# Swapping side chains on a minibinder for a Propionispira PRD domain-containing protein

The target is a PRD domain-containing protein from Propionispira.

Target sequence: MKTKVLQQILRDASLDAEGNVLLKKTLDDIEEILIDTRNCIPDERYLAVGHHMAEVIKRAQRGEVLAKIDQDTEDQIEGSYKEKSRNILTSLKSLGDTTTSSSEIILLAIHLQCASNGF

Starting binder sequence: SLFEEALFFLRFGKNMPSKDTFLIVKIYFRIAIKQIDDDDDDEDEEEEDLERERMKEELIEAWQRFLRIWRRFQ

Folding the sequences together gives this model.
């Protein structure tokens, strides 16, 4: 039941038709993961993850590569969230290989961990 | 762009103060600054250099505002 928040995310992102399809699919996958760890997802967490996924898609379409994330930061992320992040980002490989770079995996993993922990 | 995303989360973080939010915001700040520094090109014109400095200043200001909010929750 995130129809209004999804429409806000899509409106703000201003993606092309391909981007909108990928965004909706990945958010469905993410919501399924997060519901498995919680009964519901606060709207603000859904908006945050959606905003991030829109930026992932934009970066991939532009060929933009993220700067390397330091090891101390990476060490704070549970491995299960890194694996979930990798699975999500692998579904975007039609946009190129940059979607599965270590920095992209780490950054999405932190969003998933934050959303699962309730804040 | 990464810059725009980082500003969004630096400003968004006041809405959900938590240990995980601090981690997200700190990471965005660090990688956005690093990305600007990595994009620096010695052949860039003065106007491009000034714009990168303005972008870094905007990120720093947003980070400092977030830290003030975060400290109130300590």
């Amino acid at each position: 039941m995130k129809t209004k928040v999804l429409q806000q995310i899509l409106r703000d992102a201003s993606l092309d038709a391909e981007g909108n399809v990928l965004l909706k699919k990945t958010l469905d996958d993410i919501e399924e993961i997060l519901i498995d760890t919680r009964n519901c997802i606060p709207d603000e967490r859904y908006l945050a993850v959606g905003h991030h996924m829109a930026e992932v898609i934009k970066r991939a379409q532009r060929g933009e590569v993220l700067a390397k994330i330091d090891q101390d930061t990476e060490d704070q992320i549970e491995g299960s969230y890194k694996e979930k992040s990798r699975n999500i980002l692998t579904s975007l490989k039609s946009l190129g290989d940059t979607t599965t770079s270590s920095s992209e995996i780490i950054l999405l993993a932190i969003h998933l961990q934050c959303a699962s922990n309730g804040f | 762009s990464l810059f725009e995303e980082a500003l969004f989360f630096l400003r968004f973080g006041k809405n959900m103060p938590s240990k995980d939010t601090f981690l997200i915001v700190k990471i965005y700040f660090r990688i956005a600054i690093k990305q600007i520094d990595d994009d620096d090109d010695d052949e860039d014109e003065e106007e491009e250099d000034l714009e990168r400095e303005r972008m870094k200043e905007e990120l720093i200001e947003a980070w400092q505002r977030f830290l003030r909010i975060w400290r109130r929750f300590q």

Every structure and binding outcome here was predicted by computer, and none was measured.

## Along the binder's second helix

The first mutant carried L23I, and predicted binding rose. In the binder's second helix, L23 had rested against the target's Q76, whereas I23 met the target's F119. An aromatic ring is plausibly a better partner for a hydrophobic side chain than a polar amide. Although some contacts elsewhere were lost, this mutant became the template, the best design so far and the basis for further swaps.

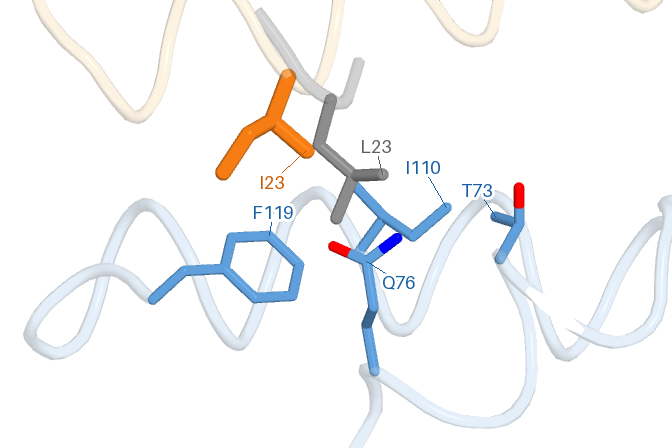
L23I near the target's T73, Q76, I110 and F119, with the old side chain gray, the new one orange and target residues blue. These views use one predicted model apiece and draw its polar contacts as dashes; the text follows the consensus of the predictions, so the two can differ.

The predicted interaction was essentially unaffected by I27V. Like isoleucine, valine lay against the target's T73 and I110, so this patch apparently tolerated a branched side chain one carbon smaller. The template kept I27.

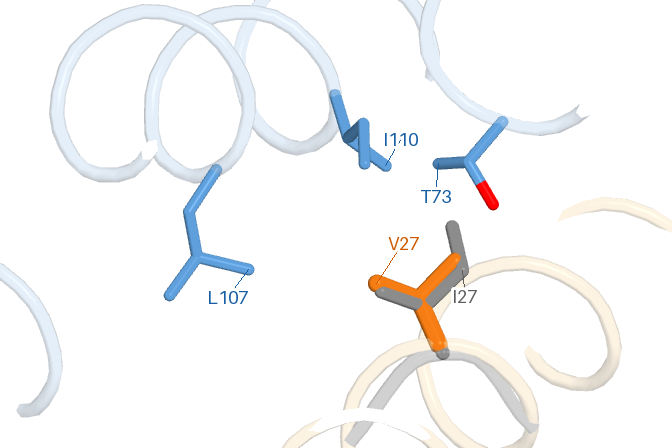
I27V with the target's T73, L107 and I110.

According to the prediction, the S1H, L2V and I27M mutant bound worse than the template. The binder's M27 left the target's T73 and reached I69, I106 and L107 as well as I110, while the salt bridge from binder R30 to target D70 disappeared. At the N-terminus, H1 took over L2's backbone hydrogen bond to target E64, and V2 still touched target L66. No single swap could be blamed, and all were dropped.

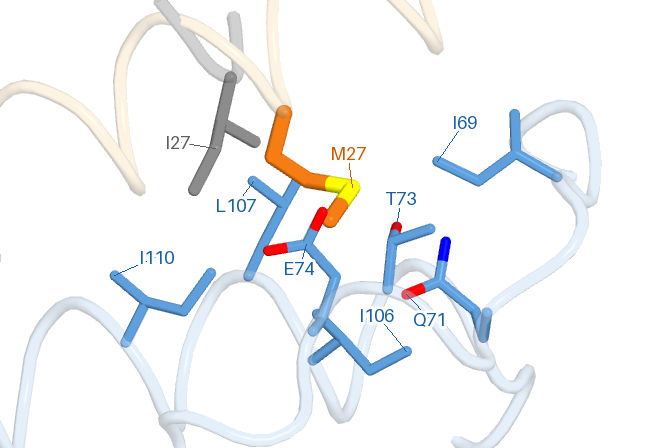
I27M among the target's I69, T73, I106, L107 and I110.

## Around the target's loop from E64 to K68

Following F8Y, Y28V and Q35H, the target was predicted to be bound far worse, and the binder shifted position. Binder Y8 hydrogen-bonded to target R45 instead of lying against H51, and V28 could not make tyrosine's hydrogen bonds to target H52 and H111. Binder H35 bonded to target E64, giving up glutamine's bonds to the backbone of V65 and A67. Any of these losses might have unseated the binder, and the template stayed.

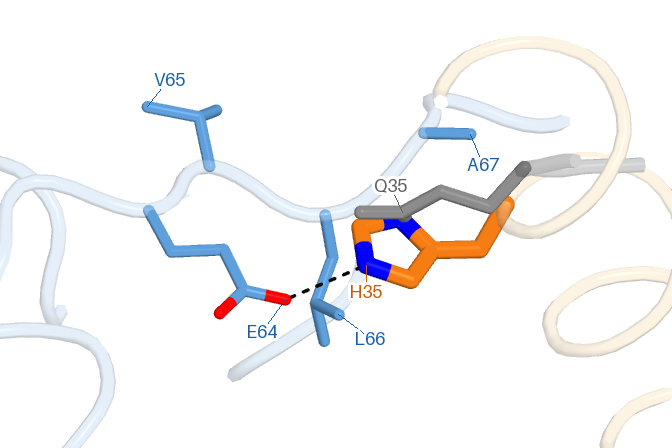
Q35H beside the target's E64, V65, L66 and A67.

The modeled complex suggested that D38E tightened binding. Either acid, on the binder's second helix, only grazed the target's A67, so direct contacts did not explain the gain. Elsewhere, binder I31 settled against target A67 and I69, and binder S18 bonded to target R45. This mutant became the template.

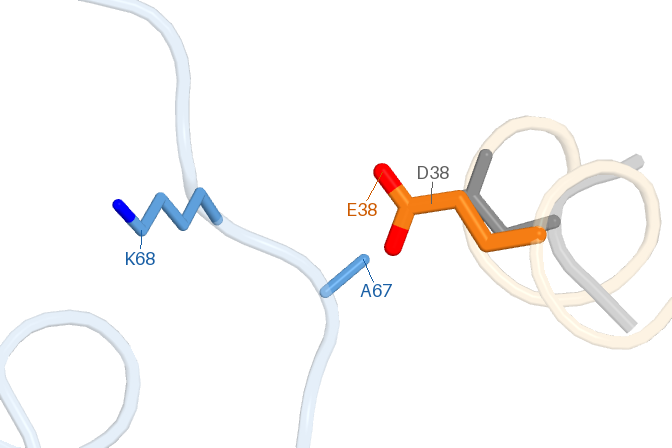
D38E near the target's A67 and K68.

Introducing M16P, S18T and E38F lowered predicted binding. The binder's F38 gained contact with target V65, L66 and A67. In the loop between the binder's helices, however, P16 lost methionine's contacts with target E44 and R45, and T18 lost serine's hydrogen bond to R45. The added hydrophobic contact did not rescue the combination, which was discarded.

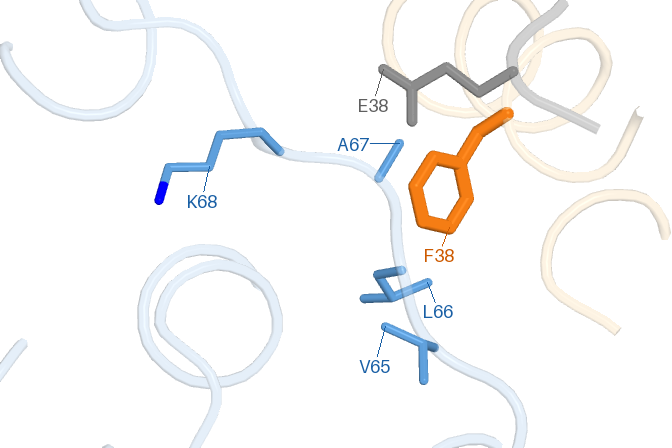
E38F with the target's V65, L66, A67 and K68.

With Q35T, binding dropped in the model. The binder's Q35 had hydrogen-bonded to the target's backbone at V65 and A67 while lying along L66, but threonine only brushed A67. An exposed loop backbone offers polar groups to a side chain that can reach them, and threonine was probably too short to do so as well. Q35 stayed.

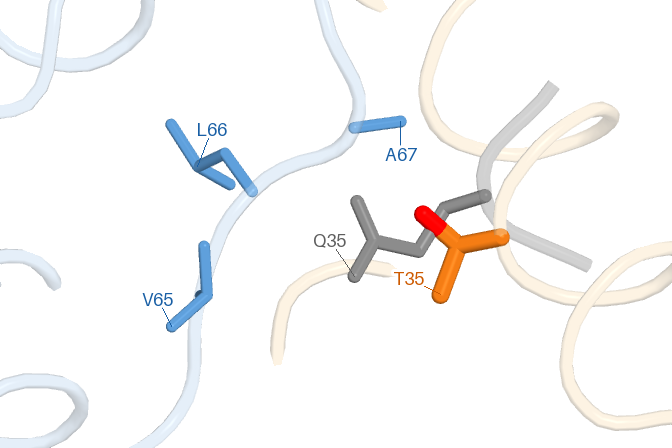
Q35T facing the target's V65, L66 and A67.

## The target's C-terminus and histidine cluster

The predicted interaction suffered with D20A. Near the start of the binder's second helix, D20 had touched target C114 and G118 and hydrogen-bonded to the backbone of F119. Alanine touched C114 and F119 but had no polar side chain to make that bond, and binder I23 lost F119 too. The aspartate seemed to help hold the target's tail, and it was retained.

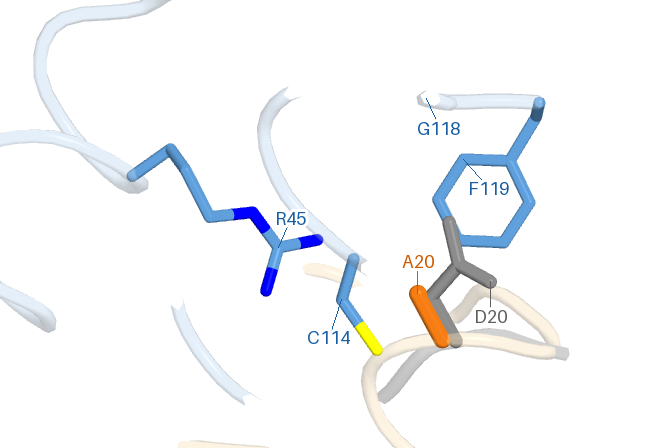
D20A with the target's R45, C114, G118 and F119.

By the prediction, the E5Y mutant bound far worse than the template. In the binder's first helix, E5 had hydrogen-bonded to target H52 and formed a salt bridge with R59, despite the like charge of target E55 nearby. The mutant could not be placed reliably, so tyrosine's contacts were unknown. Losing the charge, adding a bulky ring, or both could have been responsible, and E5 stayed.

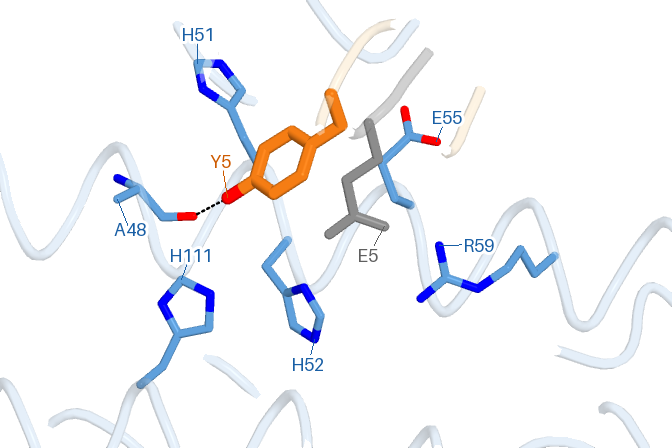
E5Y among the target's A48, H51, H52, E55, R59 and H111.

After F9W, I23V and Q35R, predicted binding was far worse, again without a trustworthy bound structure. In the template, binder F9 had nestled among target A48, H51 and H111, I23 had met F119, and Q35 had held the loop backbone. Tryptophan may have crowded the histidines, but the other swaps could equally have done the damage. None was kept.

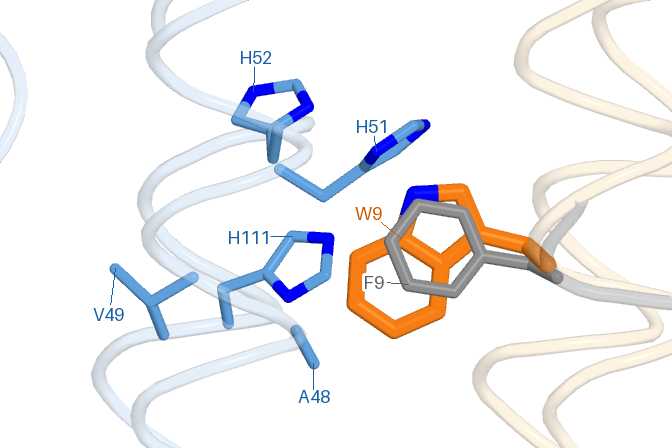
F9W, with the mutant laid onto the template's pose, near the target's A48, H51, H52 and H111.

## Beside the target's E44 and R45

T21N was tried, and binding held steady in the model. At the start of the binder's second helix, asparagine hydrogen-bonded to target R45 just as threonine had, although binder M16 and S18 lost touch with that arginine. Either small polar side chain seemed adequate, and the template was unchanged.

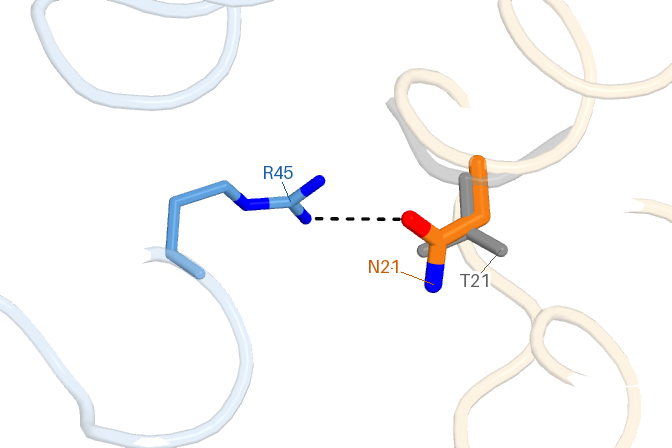
T21N next to the target's R45.

The modeled interaction suffered with F12M. The ring of F12, in the binder's first helix, had leaned on target E44 and L47, whereas methionine made only faint contact with A48. Binder D20 also lost its bond to the target's F119 backbone. These losses may have mattered in this setting, and the mutant was set aside.

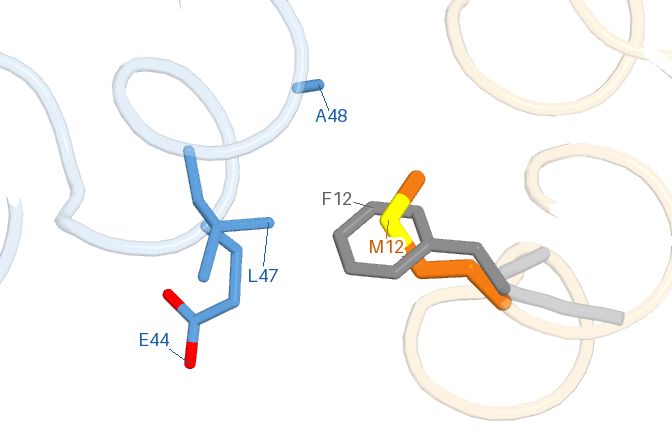
F12M with the target's E44, L47 and A48.

According to the prediction, combining F12M, M16N and T21N gave better binding than the template. The binder's M12 still only skimmed target A48 and N16 scarcely reached target E44, but N21 now hydrogen-bonded to both E44 and R45. An amide can both donate and accept hydrogen bonds, which suits a neighboring acid and base.

Alone, F12M had been unfavorable and T21N neutral, so M16N apparently made the difference in their company, perhaps by giving N21 room. It was never tested by itself. All three swaps entered the template.

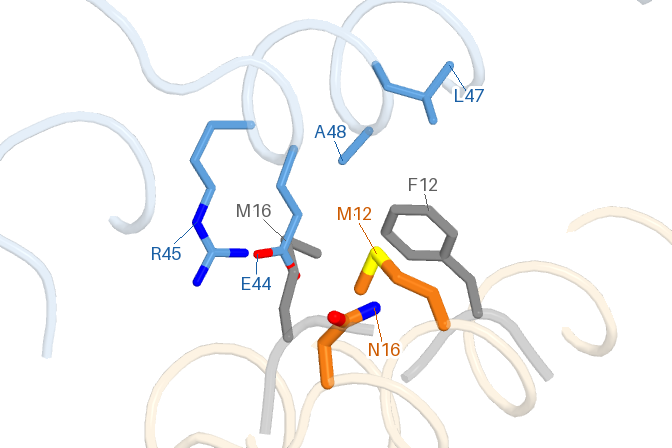
M16N and F12M near the target's E44, R45, L47 and A48.

## Across both binder helices

Following S1T, F8L and Y28I, the target was predicted to be bound far worse, with the binder displaced. Binder T1 lost the backbone hydrogen bond to target E55, and L8 touched target A48 instead of H51. Binder I28 hardly reached target L107 and could not bond to H52 or H111. This echoed the earlier mutant that changed both F8 and Y28, though neither separated their roles. The template stayed.

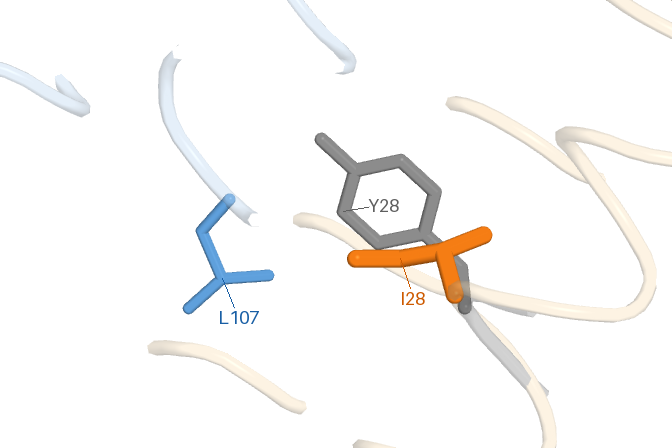
Y28I near the target's L107, with the template laid onto the mutant's pose.

The modeled complex suggested that R30K made little difference to binding. Lysine, on the binder's second helix, preserved the salt bridge with target D70 and added a hydrogen bond to T73. Either positive side chain appeared to serve, and R30 remained.

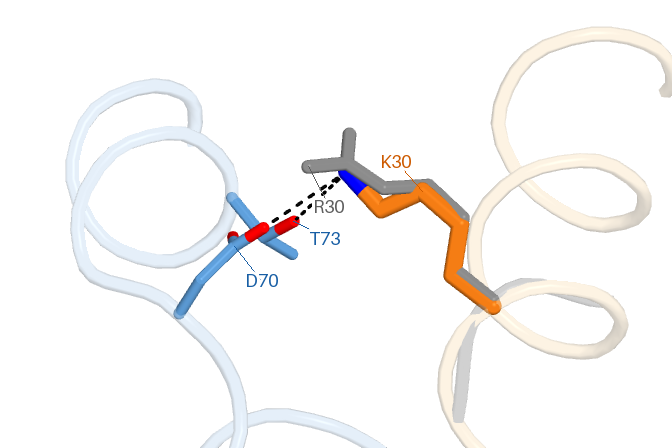
R30K with the target's D70 and T73.

Introducing E5Y, R30K and Q35T lowered predicted binding sharply, and the binder moved. Its Y5 bonded to the backbone of target A48, abandoning H52 and R59, while its F8 and F9 came away from target H51. Binder K30 kept the bridge to target D70, and T35 bonded to the backbone of target A67 but not V65. Since E5Y had been so costly alone, it was the likeliest main cause, with Q35T probably contributing. The mutant was discarded.

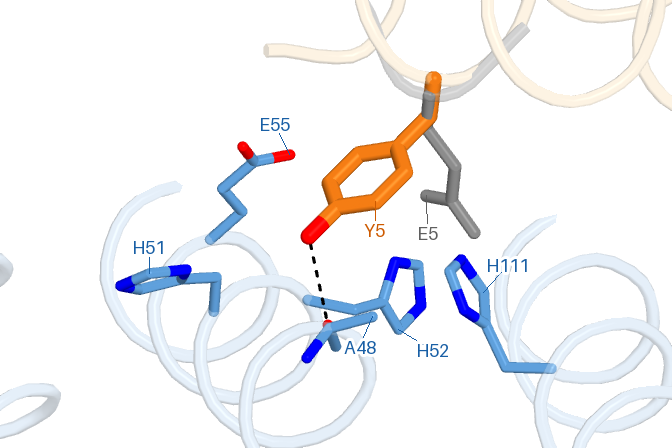
E5Y near the target's A48, H51, H52, E55 and H111, with the template laid onto the mutant's pose.

With F9Y, binding held about steady in the model. The binder's ring stayed among target A48, H51 and H111, and the new hydroxyl added hydrogen bonding to the target's backbone at A48 and H52. Burying a hydroxyl means stripping away its water, which may have offset the benefit. The template kept F9.

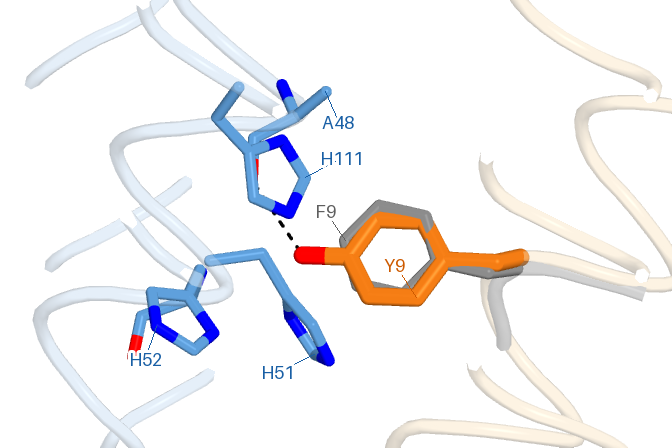
F9Y among the target's A48, H51, H52 and H111.

## What this target wants from a binder

The best design carried F12M, M16N, T21N, L23I and D38E. Its interface was modeled with confidence, and it was predicted to bind far better than the starting binder.

Final binder sequence: SLFEEALFFLRMGKNNPSKDNFIIVKIYFRIAIKQIDEDDDDEDEEEEDLERERMKEELIEAWQRFLRIWRRFQ

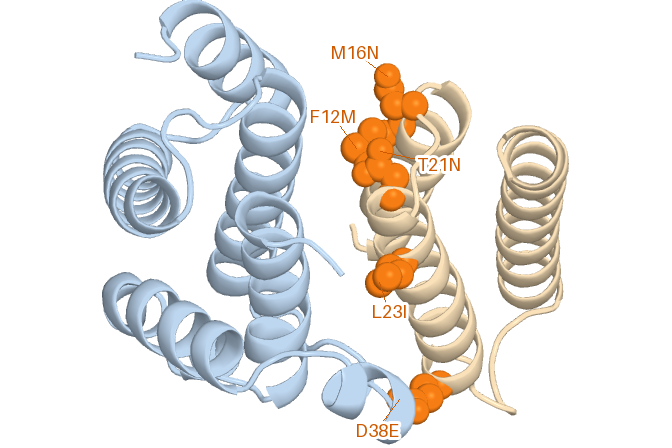
The final complex, with the target pale blue, the binder pale orange and side chains that differ from the start as orange spheres.

The predictions favor a binder built around the target's H51, H52 and H111. That means glutamate at binder position 5, reaching target H52 and R59, and phenylalanine or tyrosine at 9. F8 and Y28 also look worth preserving, although they were only ever changed together. Alongside them, the predictions favor branched hydrophobic side chains: isoleucine at 23 against target F119, and isoleucine or valine at 27 against T73 and I110. Binder L2, I24 and I31 supply further hydrophobic contact.

Around the edge, the models favor well-placed polar groups: binder D20 for the target's C-terminal backbone, Q35 for its V65 and A67 backbone, and arginine or lysine at 30 for its D70. Binder N21 suits target E44 and R45, with a predicted gain only when joined by M12 and N16. Glutamate is favored over aspartate at 38, for unclear reasons.

The predictions argue against tyrosine at binder position 5, alanine at 20, threonine at 35, F12M on its own, and replacing F8 and Y28 together. Above all, they favor keeping the polar contacts that appear to position the binder, for which new contacts elsewhere were an unreliable substitute.